# Tuning a nanobody against a Flavobacterium DUF2750 protein

The target was a DUF2750 domain-containing protein from Flavobacterium: MQTFKVGDCWSVKNVSESYILVTRIDDVGNNRVVHVSYWDNQEREVLHLPISIEKFISSVKNKIGEKKVPKENLEAILVWQEDLGGVWDIEINEIIDITFSTINFEDMDLDSADLQS

The starting binder was a 117-residue nanobody: QVQLVESGGGLVQAGDSLRLSCAASGRTSILNTMGWFRQAPGKERERVASILWGGSSTDYADSVKGRFTISRDNAKRTLYLQMNTLKPEDTAVYYCAALSYDLSDYWGQGTQVTVSS

Predicted starting complex, target first:
């Protein structure tokens, strides 16, 4: 079985020129979550993605290095925990597509927002 | 459910700086993207800047690039807009907005920014 630890950097299947950093691992009872941060060559960054262990394992490709977890990335996990956040149970490439589909609000229907102004 | 409350607007002179804040409360873990919009009298609401709520990826309208900086503070669940080198055409009501992963939108009540020449 492939092993991984906090601080590992992994490339991602089906997302070229990108990597994730393992920032925390929760593997206690039913709480089986791998927390990661994401970067790519388009200068896109996600500080925190909580991913099921099964989907983390199926989504990563190669270990490409190790890195100290930045304080800001750890703080993002604490916000998620305080808000009782959910866990992604889909492939990382799909999570990335969803996450960045809305960064510029292009898919937002501003006509529905007019009813509030 | 998420609530957004803006603060920091006011009357300033051209060339001045101003910092807007948006306090987010409720289940902020459902949010994907936050941003600032503005609406001048007689004009359509326009996007000013946006940021991935769980990251540092940003996007700016061309009219504010190099002058405005969007940022956030995880511990305070607060979105910021630093506005430098203000011009009379920046006069508008500024709205904090958020878009959840399921494409639900949330809006604050707005804060007035007036830039006199």
């Amino acid at each position: 079985m492939q092993t991984f630890k906090v601080g590992d950097c992994w490339s991602v299947k089906n997302v070229s020129e990108s990597y994730i950093l393992v920032t925390r691992i929760d593997d206690v009872g039913n709480n089986r979550v791998v927390h990661v941060s994401y970067w790519d060559n388009q200068e896109r960054e996600v500080l925190h993605l909580p991913i099921s262990i099964e989907k983390f394992i199926s989504s990563v490709k190669n270990k490409i290095g190790e890195k100290k977890v930045p304080k800001e990335n750890l703080e993002a996990i604490l916000v998620w925990q305080e808000d009782l956040g959910g866990v992604w149970d889909i492939e990382i490439n799909e999570i990335i597509d969803i996450t960045f589909s809305t960064i510029n609000f292009e898919d937002m229907d501003l006509d529905s927002a007019d009813l509030q102004s | 459910q998420v609530q957004l409350v803006e603060s920091g607007g006011g009357l300033v002179q051209a060339g001045d700086s101003l910092r807007l804040s948006c306090a987010a409360s409720g289940r902020t873990s459902i949010l994907n993207t936050m941003g600032w919009f503005r609406q001048a009298p007689g004009k359509e609401r326009e996007r000013v800047a946006s940021i991935l709520w769980g990251g540092s990826s940003t996007d700016y309208a061309d009219s504010v690039k190099g002058r405005f900086t969007i940022s956030r503070d995880n511990a305070k669940r607060t979105l910021y807009l630093q506005m430098n080198t203000l011009k009379p055409e920046d006069t508008a009501v500024y709205y904090c907005a958020a878009l959840s992963y399921d494409l639900s939108d949330y809006w604050g009540q707005g804060t007035q920014v007036t830039v006199s020449s």

The target site included a strand and adjoining loop from E43 to H48, a stretch from A76 to W88, and the region from I98 to the C-terminus. Residues are numbered sequentially along each chain, without an antibody scheme.

All structures and binding outcomes here were computed, and none was measured. Each step mutated the incumbent, the best design so far. The first incumbent, the starting nanobody, had no reliably predicted position on the target.

## Step 1: L52P

L52P, in CDR2, was classed as reducing predicted affinity. Proline restricts the backbone and removes an amide hydrogen, but neither design was placed well enough to show whether that mattered. The mutation was dropped.

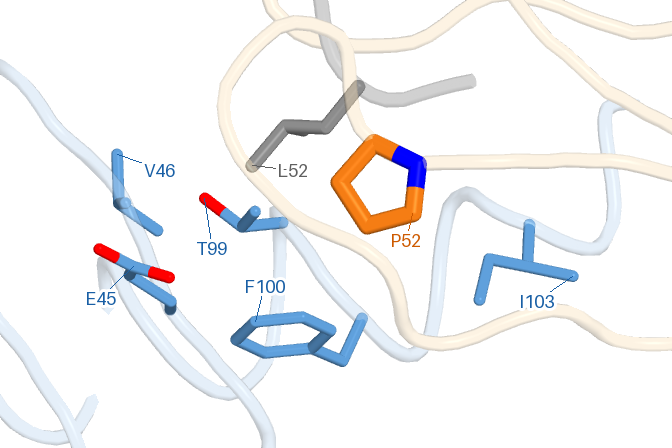
L52P with the old side chain in gray, the new one in orange, and target V46, T99, F100 and I103 in blue. The close-ups each come from a single predicted structure, whose polar contacts are dashed; the text follows the consensus of the predictions, so the two can differ.

## Step 2: N32F and G54S

Once N32F in CDR1 and G54S in CDR2 were introduced, the modelled interaction weakened. The pair added an aromatic ring and replaced a flexible glycine without yielding a dependable pose, so no contacts explained the loss. Neither was kept.

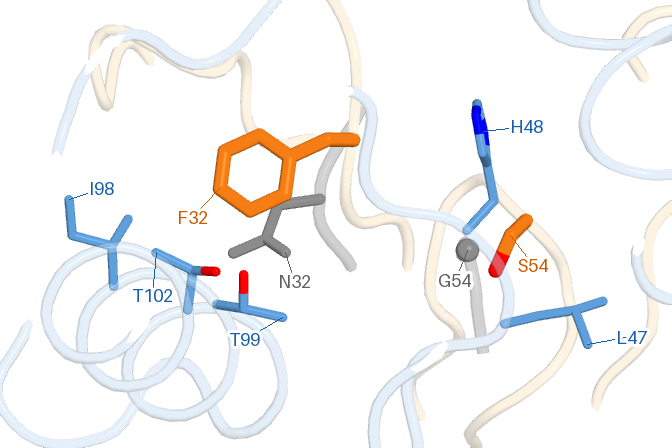
N32F and G54S with target L47, H48, I98, T99 and T102.

## Step 3: S50Y and L52N

S50Y with L52N was predicted to disfavor complex formation. CDR2 gained a bulky ring and traded a hydrophobic side chain for an amide. The binding mode stayed uncertain, and the incumbent stood.

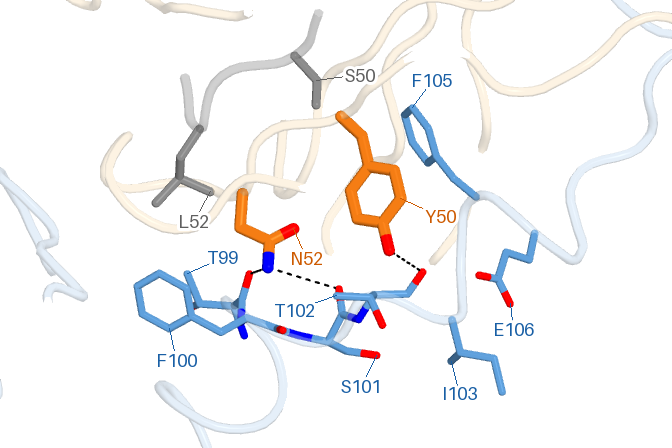
S50Y and L52N with target T99, F100, I103 and F105.

## Step 4: N32F

N32F alone was computed to be affinity-reducing. Exchanging this CDR1 amide for a phenyl ring did not settle the starting nanobody onto the target, and the mutation was set aside.

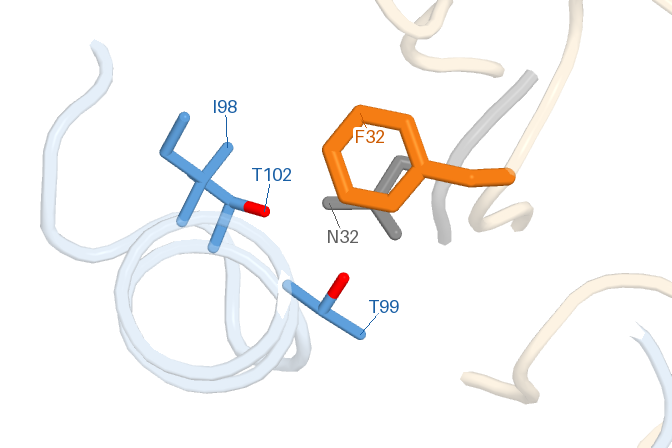
N32F with target I98, T99 and T102.

## Step 5: S29A and S50R

With S29A in CDR1 and S50R in CDR2, predicted binding weakened. One serine lost its hydroxyl and the other became long and positively charged. No trustworthy pose emerged to explain the result, and both were discarded.

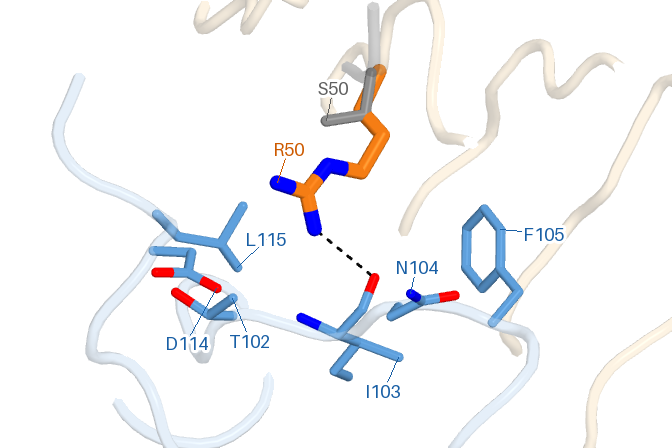
S50R with target I103, N104, F105 and D114.

## Step 6: S56G

S56G, in CDR2, was predicted to favor complex formation, and this design became the incumbent. The nanobody now had a defined pose, in which G56 only grazed target E45, V46 and L47. Its neighbors made backbone-to-backbone hydrogen bonds, binder G55 with target L47 and binder S57 with target E45. Glycine allows backbone angles that other residues find costly, so it may have helped the loop lie along the target strand.

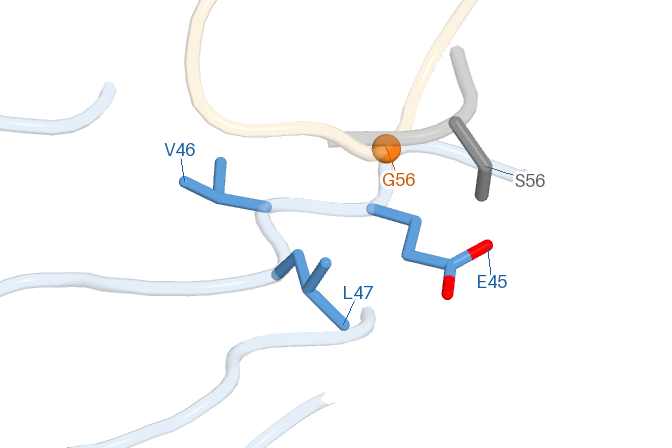
S56G with target E45, V46 and L47.

## Step 7: Y101P

The prediction classed Y101P, in CDR3, as strongly affinity-reducing. The tyrosine had rested against target W88, whereas the proline variant could not be placed reliably. Losing the aromatic contact, constraining the loop, or both could have been responsible. The tyrosine stayed.

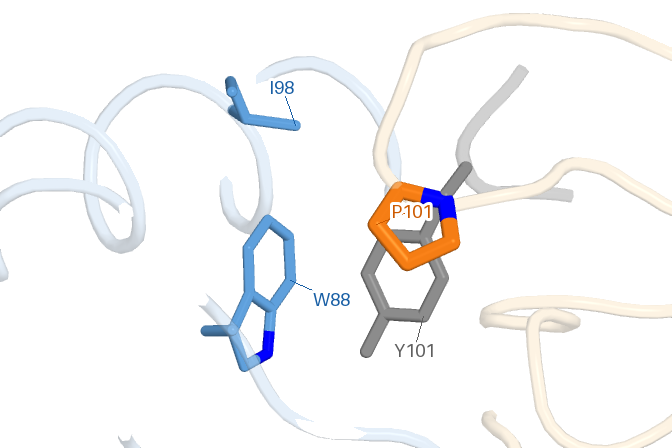
Y101P with target W88 and I98.

## Step 8: L99G and L103N

Once L99G and L103N entered CDR3, the modelled interaction weakened sharply and the pose became uncertain. Binder L99 had nestled against target T102, F105 and M108, while binder L103 only brushed target T102. That made the loss of L99's hydrophobic packing the likelier cause, though it was not tested alone. Both leucines were retained.

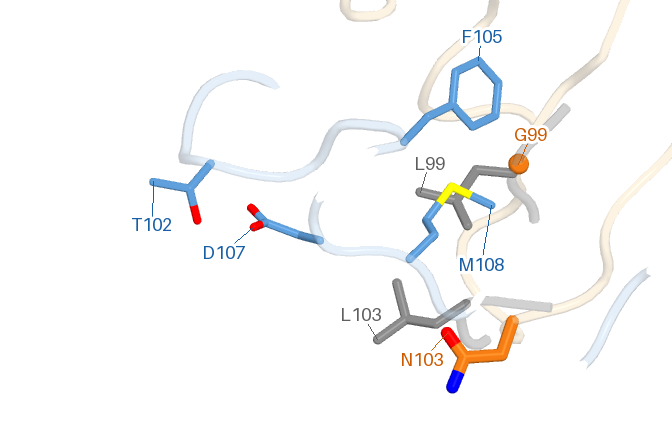
L99G and L103N with target T102, F105 and M108.

## Step 9: N32Y and L52N

N32Y with L52N was expected to disfavor complex formation heavily. Binder N32 had hydrogen-bonded to target T102, and binder L52 had covered target V46, T99, F100 and I103. Asparagine would plausibly suit that largely nonpolar patch poorly, but the tyrosine could also have contributed. The variant had no clear pose and was dropped.

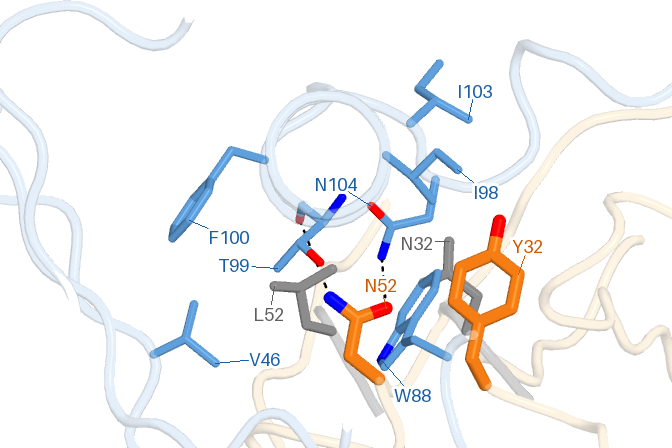
N32Y and L52N with target V46, W88, T99, F100 and I103.

## Step 10: G54L and L99D

G54L with L99D was classed as greatly reducing predicted affinity, leaving the incumbent in place. Binder G54 had skimmed target L47 and H48, and the variant lacked a dependable pose. Aspartate at binder position 99 may have paid a price for bringing charge toward hydrophobic target F105 and M108, while the new leucine may have strained CDR2.

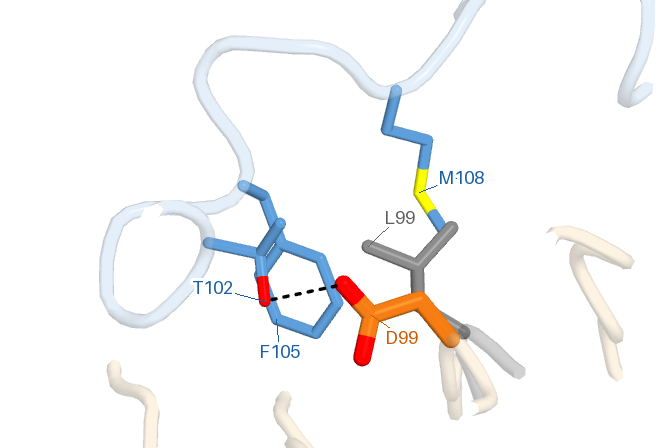
L99D with target T102, F105 and M108.

## Step 11: T33V and G56S

With T33V in CDR1 and the reversion G56S, the computed interaction weakened, and the pair was rejected. Valine kept threonine's contacts with target I103 and F105 and added target T102. The restored serine hydrogen-bonded to target E45.

The strand pairing also shifted. Binder G54 replaced G55 as the backbone partner of target L47, and binder S57 lost its backbone bond to target E45. Binder N74 left target V79, while binder S29 gained a hydrogen bond to target D83 and binder R72 a salt bridge to target E72. The disturbed pairing may have outweighed these gains.

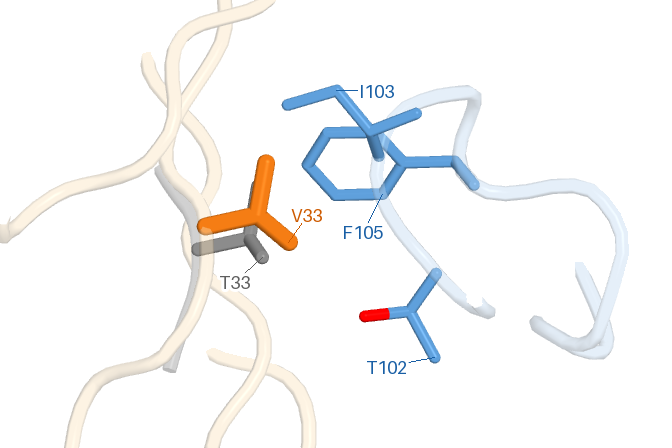
T33V with target T102, I103 and F105.

## Step 12: N32F and T33V

N32F with T33V was predicted to favor complex formation strongly, and both joined the incumbent. Binder position 32 exchanged a hydrogen bond to target T102 for a ring lying against target W88, I98, T99 and T102. Binder V33, with a methyl in place of threonine's hydroxyl, again met target T102, I103 and F105.

Burying more nonpolar surface was a plausible explanation, though neither mutation could take sole credit. N32F had fared poorly in step 4, so its value may depend on binder G56, V33 or both.

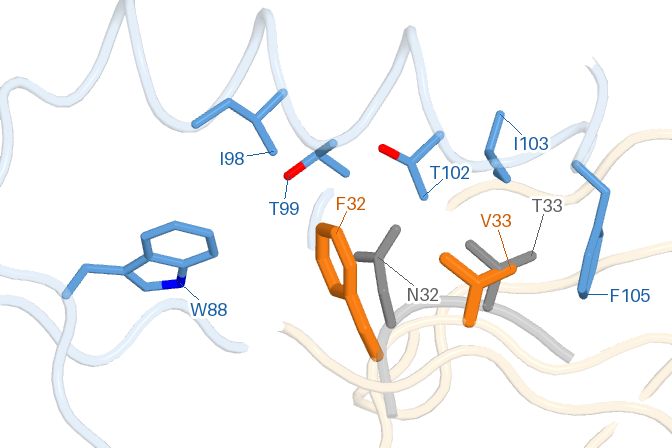
N32F and T33V with target W88, I98, T99, T102, I103 and F105.

## Step 13: L52M and S57K

The CDR2 pair L52M and S57K was computed to be strongly affinity-reducing and was discarded. Binder L52 had contacted target V46, T99 and I103, while binder S57 had bonded to the backbone of target E45 and leaned on target F100. Longer, more flexible side chains may have fitted poorly here, but without a credible pose the cause stayed open.

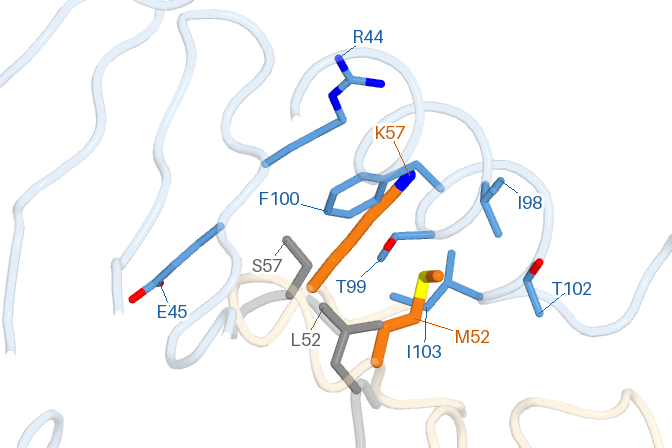
L52M and S57K, overlaid on the earlier design's pose, with target R44, E45, T99, F100 and I103.

## Step 14: T28R and D105M

Once T28R in CDR1 and D105M in CDR3 were introduced, the predicted interaction strengthened, and both were carried forward. Threonine had hydrogen-bonded to target D83; arginine lay against it and formed a salt bridge. Aspartate had touched target L110, whereas methionine met target F105 and A113.

Two contacts were lost, binder S29 with target D83 and binder V33 with target T102. Either charge pairing or a better hydrophobic match could have supplied the net gain.

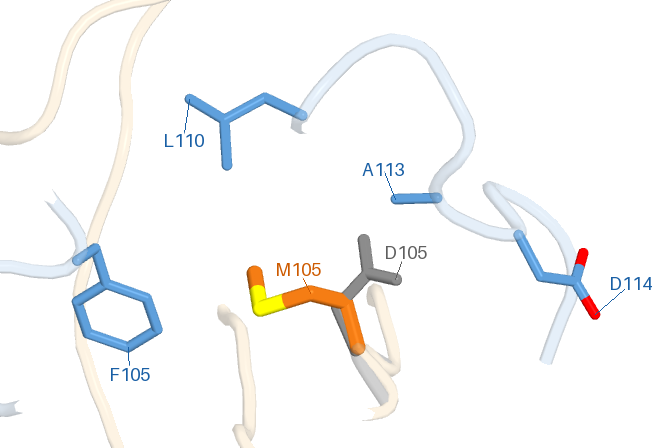
D105M with target F105, L110 and A113.

## Step 15: S50G and G56Y

S50G with G56Y was expected to disfavor the complex severely, and the incumbent held. Binder S50 had hydrogen-bonded to the backbone of target I103 and touched target F105; glycine removed its side chain. Tyrosine added bulk where binder G56 had lightly met target E45 and L47. Either could explain why the pose was no longer well defined.

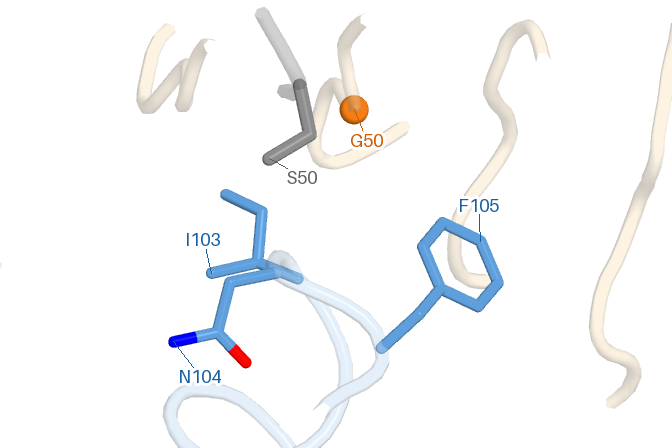
S50G with target I103, N104 and F105.

## Step 16: M34L and G55D

M34L in CDR1 with G55D in CDR2 was classed as sharply lowering predicted affinity. Binder M34 had scarcely reached target F105, but binder G55 had paired with the backbone of target L47. Aspartate may have upset that geometry, although the variant had no reliable pose and the mutations were not separated. Neither was kept.

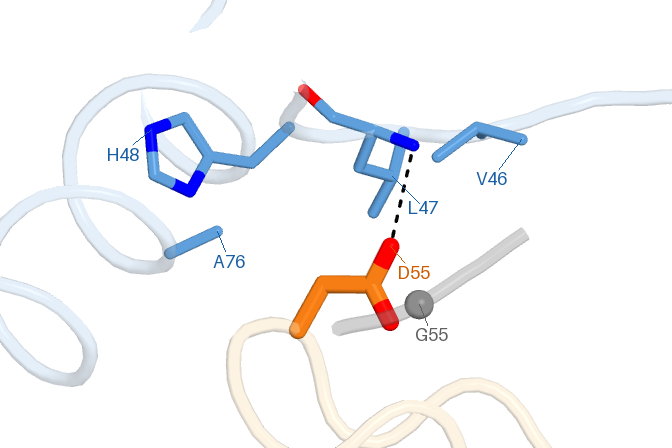
G55D with target V46, L47, H48 and A76.

## Step 17: L52F

With L52F in place, modelled binding weakened greatly, so leucine stayed. The ring preserved contacts with target V46, T99 and I103 and added target F100. Binder V33 also regained target T102, and binder S50 pressed against target I103. These contacts did not explain the loss. Crowding was possible, and a larger footprint was evidently no guarantee of a better prediction.

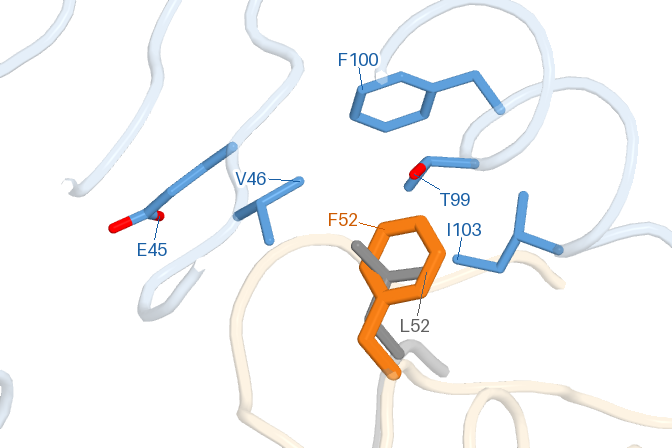
L52F with target V46, T99, F100 and I103.

## Step 18: G54V and S57F

G54V with S57F was predicted to disfavor complex formation and was dropped. Valine, like glycine, made only glancing contacts around target L47, H48 and A76. Phenylalanine kept the backbone pairing with target E45 and touched target R44, F100 and I103, but lacked serine's hydroxyl bond to E45.

Elsewhere, binder F32 lost target T102, and binder R47 lost its hydrogen bond to target N104 and its contact with target F105. The added bulk may have nudged the interface out of alignment.

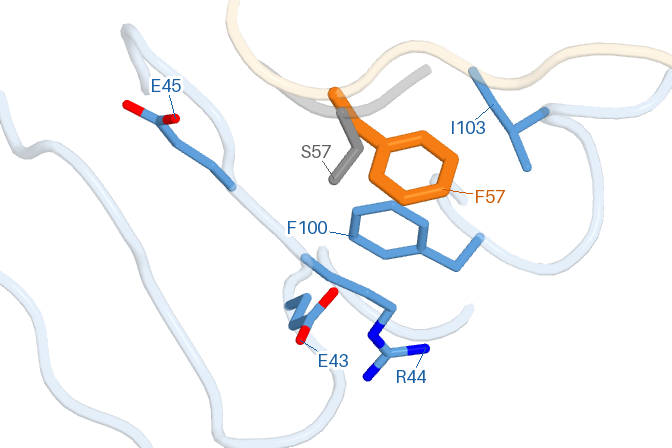
S57F with target R44, E45, F100 and I103.

## Step 19: S29I and D59N

S29I in CDR1 with D59N in CDR2 was computed to be affinity-reducing, and the incumbent remained. Binder N59 turned a marginal contact with target N104 into a hydrogen bond, and binder V33 regained target T102. However, binder I29 found no consistent partner where serine had brushed target D83 through G86. Binder R28 also lost its packing and salt bridge with target D83, perhaps the costlier change.

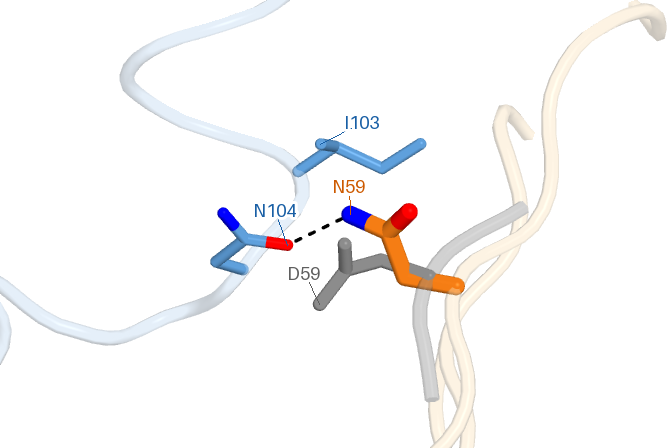
D59N with target I103 and N104.

## The final design

The best design came from step 14 and carried T28R, N32F, T33V, S56G and D105M. It had a confidently modelled interface and far better predicted binding than the start.

Its sequence was: QVQLVESGGGLVQAGDSLRLSCAASGRRSILFVMGWFRQAPGKERERVASILWGGGSTDYADSVKGRFTISRDNAKRTLYLQMNTLKPEDTAVYYCAALSYDLSMYWGQGTQVTVSS

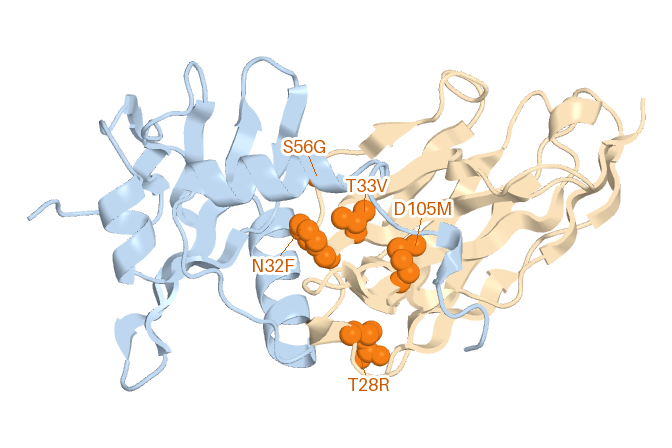
The final complex, with the target pale blue, the binder pale orange, and side chains that differ from the start as orange spheres.

## What this target wants from a binder

The predictions favored a hydrophobic center on target W88 and the stretch from I98 to M108. The binder supplied aromatic rings at F32 and Y101 and aliphatic side chains at V33, L52 and L99. Binder M105 and framework residues F37 and W107 extended that cover over target F105, L110 and A113.

Along the target strand, they favored a CDR2 of small residues, with glycines at 54 to 56 and serine at 57, its backbone paired with target E45 and L47. Binder S50 and R47 added hydrogen bonds to the target backbone at I103 and N104. At the acidic edge, the best model placed positive charge, with binder R28 meeting target D83 and binder R77 meeting target E82 and D83.

The predictions argued against replacing binder L52, even with a larger hydrophobe, and against proline at binder position 101. With less certainty, since those mutations came in pairs, they also disfavored enlarging binder positions 54 to 57 or putting glycine or aspartate at 99. New contacts were a poor trade in designs that also lost the strand pairing or the salt bridge from binder R28.